# Designing a minibinder against MOB-like protein phocein

The surface of MOB-like protein phocein that this binder covers consists mainly of a long loop and a neighbouring helix. The loop offers hydrophobic side chains, charged groups and backbone available for hydrogen bonds, while the helix presents a cluster of arginines.

Target sequence: WGRGLGLVSPTSPTTHPQDFYNWPDESFDEMDSTLAVQQYIQQNIRADCSNIDKILEPPEGQDEGVWKYEHLRQFCLELNGLAVKLQSECHPDTCTQMTATEQWIFLCAAHKTPKECPAIDYTRHTLDGAACLLNSNKYFPSSRVSIKESSVAKLGSVCRRIYRIFSHAYFHHRQIFDEYENETFLCHRFTKFVMKYNLMSKDNLIVPILEEEVQNSVSGESEA

Starting binder, with 63 residues in a three-helix design: QEKEKEFIYLINILIQFAEYGGYNKEAIKELRKIFSKHGLKVSLEQAKELLKFAKKIFNEFIQ

In silico complex, binder last:
């Protein structure tokens, strides 16, 4: 579909053409507000992926639920890139468990009961499961003008599960993590995102991404 | 040190089972297997009570 996923929200009065035809270019912007939000986020990332505050600043009037949803969907898309790079080192026979620190074995939720999966399998199962949930019309209708509070609550669970991919990469595949992070600032942006919207407890953000920035810069107070 | 790490691991497993929300017979059996693998023999009723407590902890402090 070259024009987008849908023309109007089911909750929008689609029978009011004059609200949509102020000028030909505006009609394209009104075809799918969620698509416009996705494009807006991606444009800001392409412009400067290190400008995290700009990327996370919603445009005026943007529904917060949709904003959280589209950012989380974008994180899942970009995490596929990290997962591809992890395949070169994260093998089922050497990374037999999903871990961050040695005290934590994370269980994969893609099974009848919680199960220990190799880290790379956990990663793939988690990203596939997140995509399935985020593409579900039951919880996230394609008309995404707004999102139910109960569906917004599911975003926190997704955040907690996909964060384990960052922490595993940081503690067990540090060179891959550092190379991808230096290129994308993905973990940095994700950490600021979940803190901004209270989607994860600060105690569960065990990758010291912000602390490394502060600790590595004595001039963080004087030069930055 | 090693026993403390093992205890923390088992608590984490318990919380993850509570987060999963599956208190069905299969989940309880699997939880008991994991505890038994680490030297802790818990009855079916003890496992149920542990999950109820972990669910309360998860809902009040972690969710």
């Amino acid at each position: 579909w070259g024009r987008g996923l849908g023309l109007v929200s089911p909750t929008s009065p689609t029978t009011h053409p004059q609200d949509f035809y102020n000028w030909p270019d505006e009609s394209f912007d009104e075809m799918d507000s969620t698509l416009a939000v996705q494009q807006y986020i991606q444009q800001n990332i392409r412009a400067d992926c290190s400008n995290i505050d700009k990327i996370l600043e919603p445009p005026e009037g943007q529904d917060e639920g949709v904003w959280k949803y589209e950012h989380l969907r974008q994180f899942c898309l970009e995490l596929n890139g990290l997962a591809v790079k992890l395949q070169s080192e994260c093998h089922p026979d050497t990374c037999t468990q999903m871990t961050a620190t040695e005290q934590w074995i994370f269980l994969c939720a893609a099974h009848k009961t919680p199960k220990e999966c190799p880290a790379i399998d956990y990663t793939r199962h988690t990203l596939d499961g997140a995509a399935c949930l985020l593409n579900s019309n039951k919880y996230f209708p394609s008309s995404r003008v707004s999102i139910k509070e109960s569906s917004v609550a599911k975003l926190g669970s997704v955040c907690r599960r996909i964060y384990r991919i960052f922490s595993h990469a940081y503690f067990h595949h540090r060179q891959i993590f550092d190379e991808y992070e230096n290129e994308t600032f993905l973990c940095h942006r994700f950490t600021k995102f979940v803190m901004k919207y209270n989607l994860m407890s600060k105690d569960n953000l065990i990758v010291p991404i912000l602390e490394e920035e502060v600790q590595n810069s004595v001039s963080g107070e004087s030069e930055a | 040190q090693e026993k403390e790490k093992e205890f923390i691991y088992l608590i984490n497993i318990l919380i993850q089972f509570a987060e999963y929300g599956g208190y069905n017979k299969e989940a309880i059996k699997e939880l008991r297997k994991i505890f038994s693998k680490h030297g802790l023999k818990v009855s079916l009723e003890q496992a149920k009570e542990l999950l109820k407590f972990a669910k309360k902890i998860f809902n009040e402090f972690i969710q």

All structures and binding effects here are model predictions, and experiments might show otherwise. Each candidate is made from the working design, the best so far, and compared with it. The starting binder has no reliable placement on the target.

## 1. p.Glu19Asp + p.Phe58His

With p.Glu19Asp + p.Phe58His, predicted affinity is about unchanged, and neither mutation is kept. The shorter acid, Asp19 in binder helix 1, forms a salt bridge with target Arg160, which His58 in helix 3 only grazes. Pairing these charges brings no net advantage here.

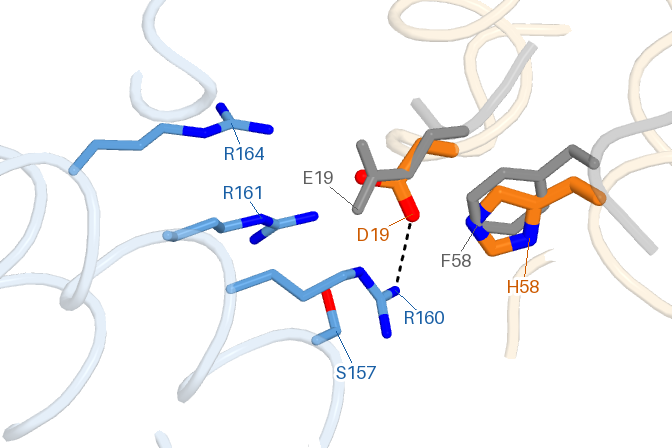
p.Glu19Asp + p.Phe58His near target Ser157, Arg160, Arg161 and Arg164, with old side chains gray, new ones orange and target residues blue. Dashes in these pictures mark polar contacts in a single prediction; the text follows the consensus of the predictions, so the two can differ.

## 2. p.Lys5Ser + p.Tyr20Gln

The candidate p.Lys5Ser + p.Tyr20Gln scores about level with the working design and is set aside. Helix 1 trades a positive charge and an aromatic ring for neutral polar groups, but its position remains too uncertain to assign contacts.

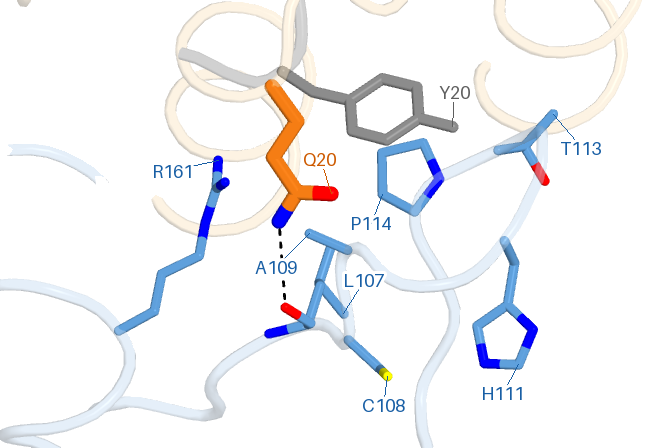
p.Tyr20Gln with target residues including Leu107, Ala109, Pro114 and Arg161.

## 3. p.Gln16Ile

After p.Gln16Ile, computed binding goes down, so Gln16 stays. Isoleucine removes a side-chain amide from helix 1, possibly costing hydrogen bonds, though neither design is placed reliably enough to tell.

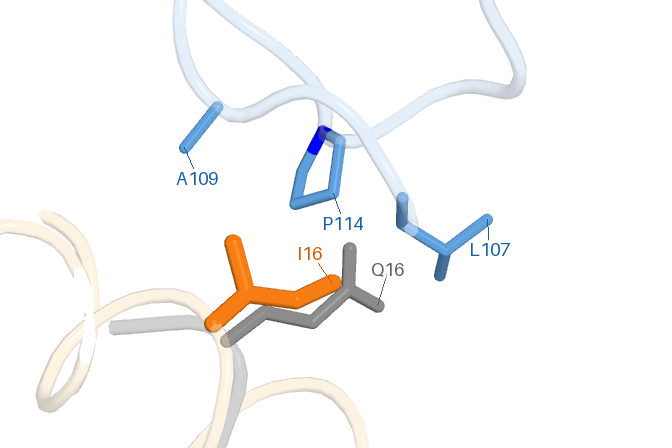
p.Gln16Ile near target Leu107, Ala109 and Pro114, with the old binder overlaid on the new pose.

## 4. p.Phe17Ile + p.Tyr20Phe

The pair p.Phe17Ile + p.Tyr20Phe is inferior by the score and is dropped. Helix 1 loses a ring at position 17 and a hydroxyl at position 20. Without a dependable pose, contacts cannot explain the decline.

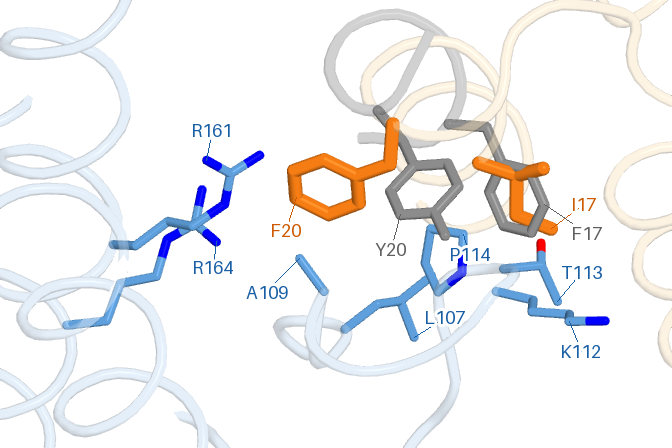
p.Phe17Ile + p.Tyr20Phe with target residues including Leu107, Pro114, Arg161 and Arg164.

## 5. p.Ala27Ser

With p.Ala27Ser, predicted affinity increases, and this becomes the working design. The binder now has a credible pose, in which Ser27 of helix 2 brushes target Lys112, Thr113 and Pro114. A small hydroxyl may suit the edge of this loop, but such light contact does not fully explain the gain.

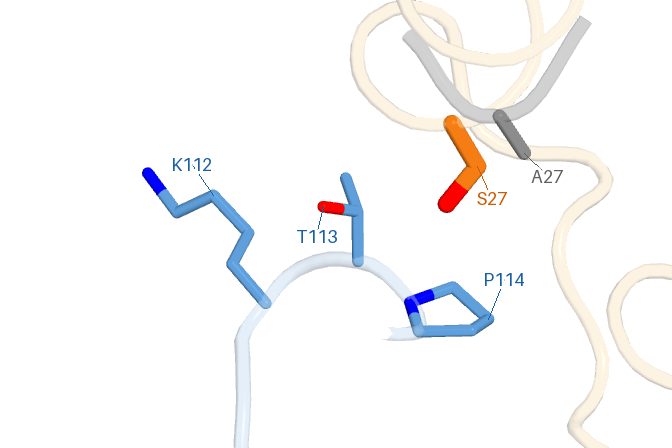
p.Ala27Ser beside target Lys112, Thr113 and Pro114.

## 6. p.Ile8Lys + p.Tyr9Met

Introducing p.Ile8Lys + p.Tyr9Met leaves computed binding about the same, so the working design stands. In helix 1, Lys8 rests against target Gln103, which isoleucine hardly reaches. Met9 preserves tyrosine's packing with target Ile105 but loses its hydrogen bond to Glu116.

Elsewhere, binder Lys5 and Ile34 gain packing with target Gln103 and Leu107, respectively, and binder Lys37 forms a salt bridge with Glu116, while binder Ile13 leaves Leu107. Gains and losses may cancel.

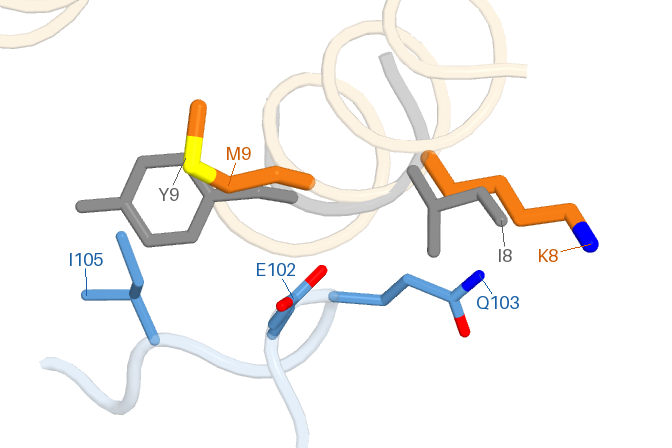
p.Ile8Lys + p.Tyr9Met near target Glu102, Gln103 and Ile105, with the old binder overlaid on the new pose.

## 7. p.Glu6Lys + p.Gln46Glu

The combination p.Glu6Lys + p.Gln46Glu is predicted to destabilize the complex and is discarded. Neither position, in helices 1 and 3, touches the target consistently before or after. Yet the pose shifts, and binder Asn12 loses its hydrogen bond to the backbone of target Ile105, suggesting that the altered charges act indirectly.

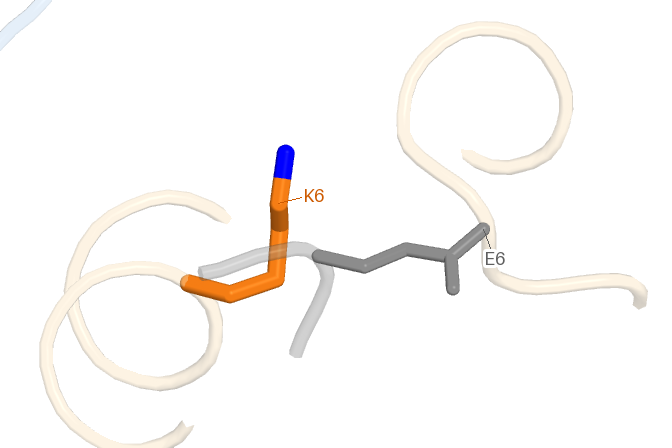
p.Glu6Lys, with no target residue close enough to draw.

## 8. p.Gly22Phe

The p.Gly22Phe candidate scores below the working design and is not kept. Glycine in this binder loop makes no lasting contact, whereas phenylalanine lies against target Ala109 and Pro114. Binder Asn12 gains a hydrogen bond to target Trp104, but binder Tyr20 loses its packing with Pro114. In this setting, the two rings may compete for one surface.

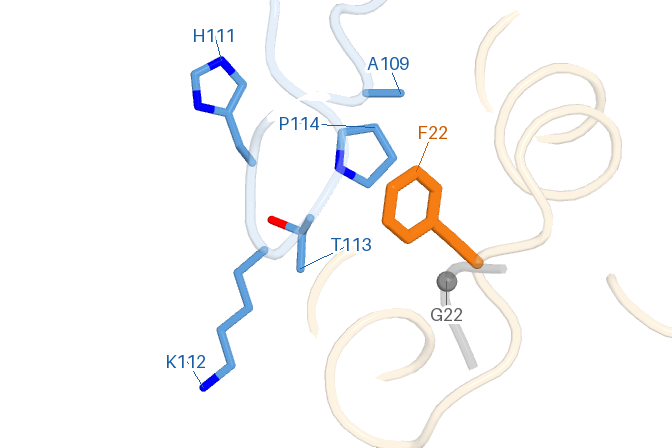
p.Gly22Phe beside target Ala109, His111, Lys112, Thr113 and Pro114.

## 9. p.Glu6Lys

With p.Glu6Lys alone, predicted affinity decreases, and Glu6 stays. Neither side chain holds a target contact, but binder Tyr9 loses its hydrogen bond to target Glu116. The charge reversal is thus unfavorable without the position 46 mutation, perhaps because it disturbs how helix 1 sits.

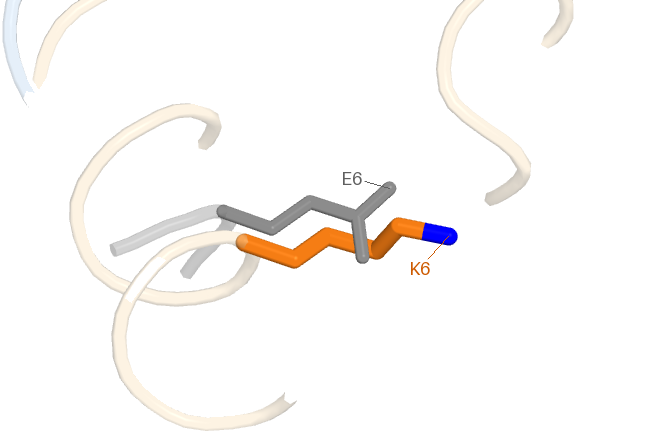
p.Glu6Lys with the old binder overlaid on the new pose and no target residue near enough to show.

## 10. p.Tyr9Ile + p.Glu19Asp + p.His38Tyr

Together, p.Tyr9Ile + p.Glu19Asp + p.His38Tyr are predicted to stabilize the complex, and all are carried forward. In helix 2, Tyr38 replaces a histidine with no regular partner, packing against target Ile105 and hydrogen bonding to Gln97 and Glu116. Binder Ile9 gives up tyrosine's bond to Glu116 but packs with both Ile105 and target Gln103. Binder Asp19 retains glutamate's salt bridge to target Arg160 and loses the one to Arg164.

The pose shifts. Binder Lys5 gains packing and a salt bridge with target Glu102, and binder Ile8 settles against Gln103. Binder Asn12 loses its bond to the Ile105 backbone, and binder Ile13 leaves target Leu107. Tyr38 plausibly takes over the polar role of Tyr9, although no single mutation can be credited.

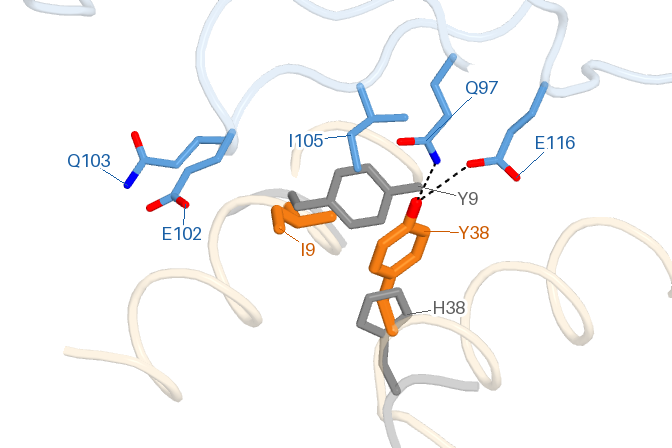
p.Tyr9Ile + p.His38Tyr near target Gln97, Gln103, Ile105 and Glu116, with the old binder overlaid on the new pose.

## 11. p.Ile8Lys + p.Gly22Phe

With p.Ile8Lys + p.Gly22Phe, computed binding goes up, and both join the working design. Lys8 packs against target Gln103 as isoleucine does. Phe22 covers target Ala109, Lys112, Thr113 and Pro114, where glycine has no steady contact. Binder Glu30 gains packing with Thr113, while binder Gln16 loses it with target Leu107.

Unlike in candidate 8, binder Tyr20 suffers no loss of packing. The intervening mutations may have made room for both rings, or Lys8 may contribute.

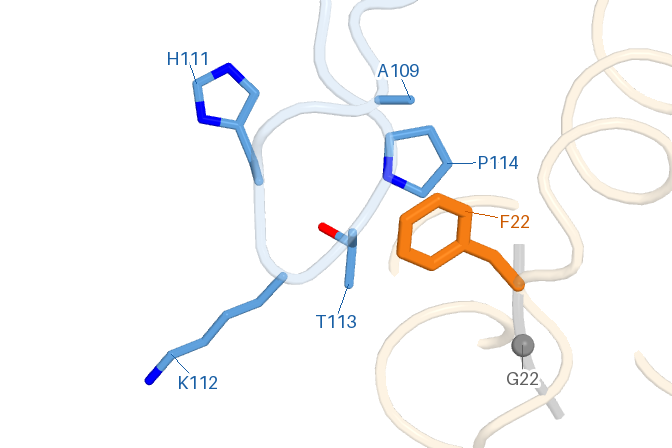
p.Gly22Phe with target Ala109, His111, Lys112, Thr113 and Pro114.

## 12. p.Lys5Leu + p.Glu30Ala

The candidate p.Lys5Leu + p.Glu30Ala scores above the working design and replaces it. Leu5 forfeits lysine's salt bridge to target Glu102 but packs against both Glu102 and Gln103. In helix 2, Ala30 preserves glutamate's contact with target Thr113, and binder Lys37 gains packing with target Glu116. Exposed salt bridges often contribute little, so nonpolar packing may be the better trade, though the two effects are not separated.

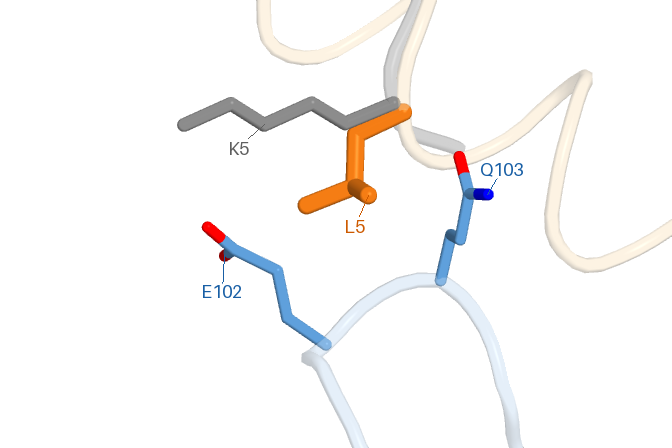
p.Lys5Leu beside target Glu102 and Gln103.

## 13. p.Asp19Tyr + p.Ser27Asn

After p.Asp19Tyr + p.Ser27Asn, predicted affinity decreases sharply, and the pair is rejected. Binder Asp19 hydrogen bonds to target Ser157 and makes packing and ionic contacts with Arg160, while binder Ser27 grazes target Thr113. The candidate has no trustworthy pose. Losing the acid, crowding the loop with asparagine, or both could be responsible.

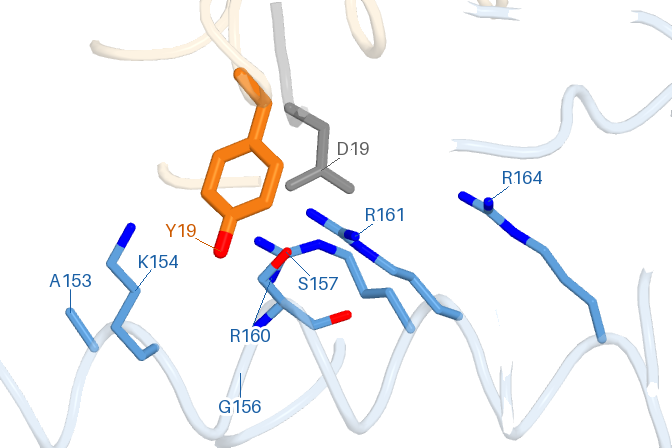
p.Asp19Tyr overlaid on the earlier design's pose, near target Ser157, Arg160, Arg161 and Arg164.

## 14. p.Ile15Leu + p.Tyr23Asp

The pair p.Ile15Leu + p.Tyr23Asp scores far below the working design and is dropped. Neither Ile15 in helix 1 nor Tyr23 in the binder loop steadily contacts the target, yet the candidate can no longer be placed reliably. Contacts do not explain this; one or both residues may support the binder's own shape.

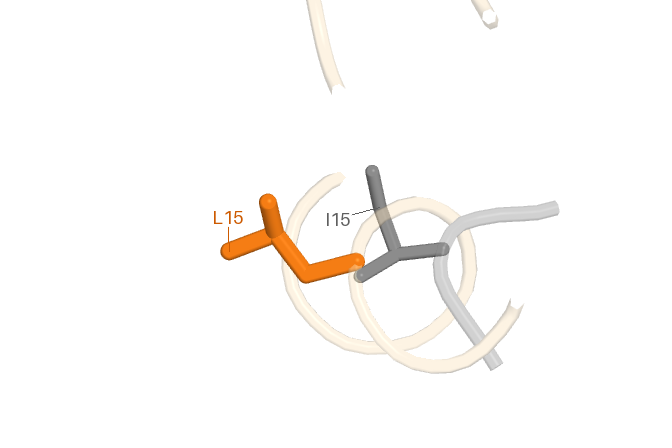
p.Ile15Leu, with no target residue within drawing distance.

## 15. p.Gln16Met + p.Phe22Met + p.Tyr38Gln

With p.Gln16Met + p.Phe22Met + p.Tyr38Gln, computed binding goes down steeply, and none is kept. Binder Met16 retains packing with target Phe106 and adds Leu107 and Arg164, but loses glutamine's hydrogen bonds to the Ile105 and Leu107 backbone. Binder Met22 keeps target Thr113 and Pro114 while releasing Ala109 and Lys112.

Binder Gln38 only skims Ile105, without tyrosine's bonds to target Gln97 and Glu116, and binder Lys37 stops packing against Glu116. Lost hydrogen bonds and aromatic surface could both contribute.

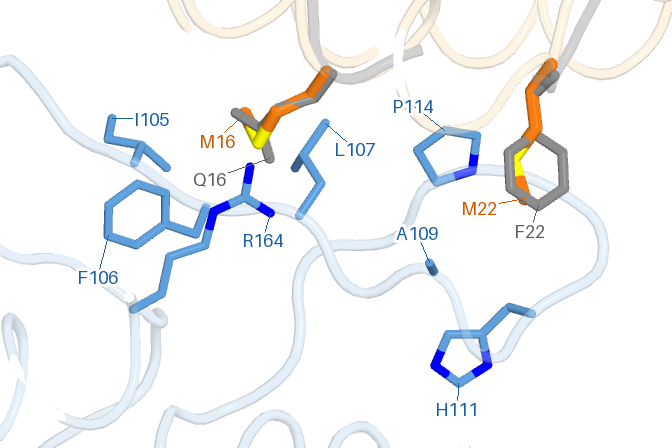
p.Gln16Met + p.Phe22Met with target residues including Ile105, Phe106, Leu107, Pro114 and Arg164.

## The resulting design and what phocein wants

Candidate 12 is the best overall, far superior to the start by the score. It carries p.Lys5Leu + p.Ile8Lys + p.Tyr9Ile + p.Glu19Asp + p.Gly22Phe + p.Ala27Ser + p.Glu30Ala + p.His38Tyr, and its interface is predicted with confidence.

Final sequence: QEKELEFKILINILIQFADYGFYNKESIKALRKIFSKYGLKVSLEQAKELLKFAKKIFNEFIQ

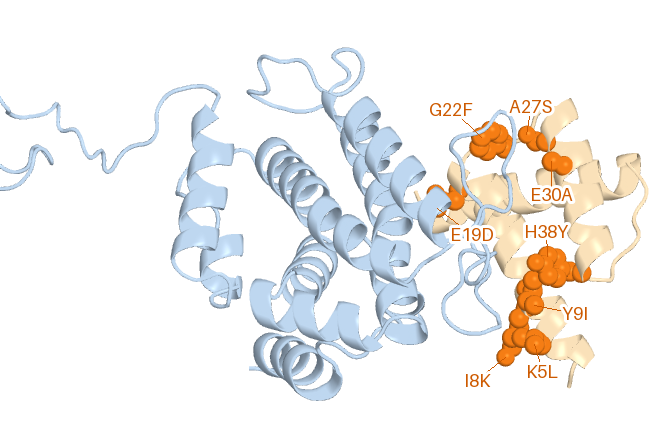
The final complex, with target pale blue, binder pale orange and side chains that differ from the start as orange spheres.

The predictions favor a binder that combines packing with hydrogen bonds to the target loop's backbone. In helix 1, Leu5, Lys8 and Ile9 supply aliphatic surface around target Gln103, while the amides of binder Asn12 and Gln16 bond to the backbone of target Gln103, Ile105 and Leu107. Aromatics at binder positions 17, 20 and 22 cover the loop from Leu107 to Pro114, although Phe22 is favored only alongside other mutations.

Facing the target helix, the models favor an acid at binder position 19 for Arg160, with binder Tyr20 hydrogen bonding to Arg164. In helix 2, they favor small residues at 27 and 30, hydrophobic Ile34 against target Leu107, and a lysine and tyrosine at 37 and 38 around target Glu116.

The predictions argue against lysine at binder position 6 and nonpolar replacements for Gln16. On the evidence of combined mutations, they also discourage removing the acid at 19 or the interface aromatics, and treating Ile15 and Tyr23 as free to change merely because they lack target contacts.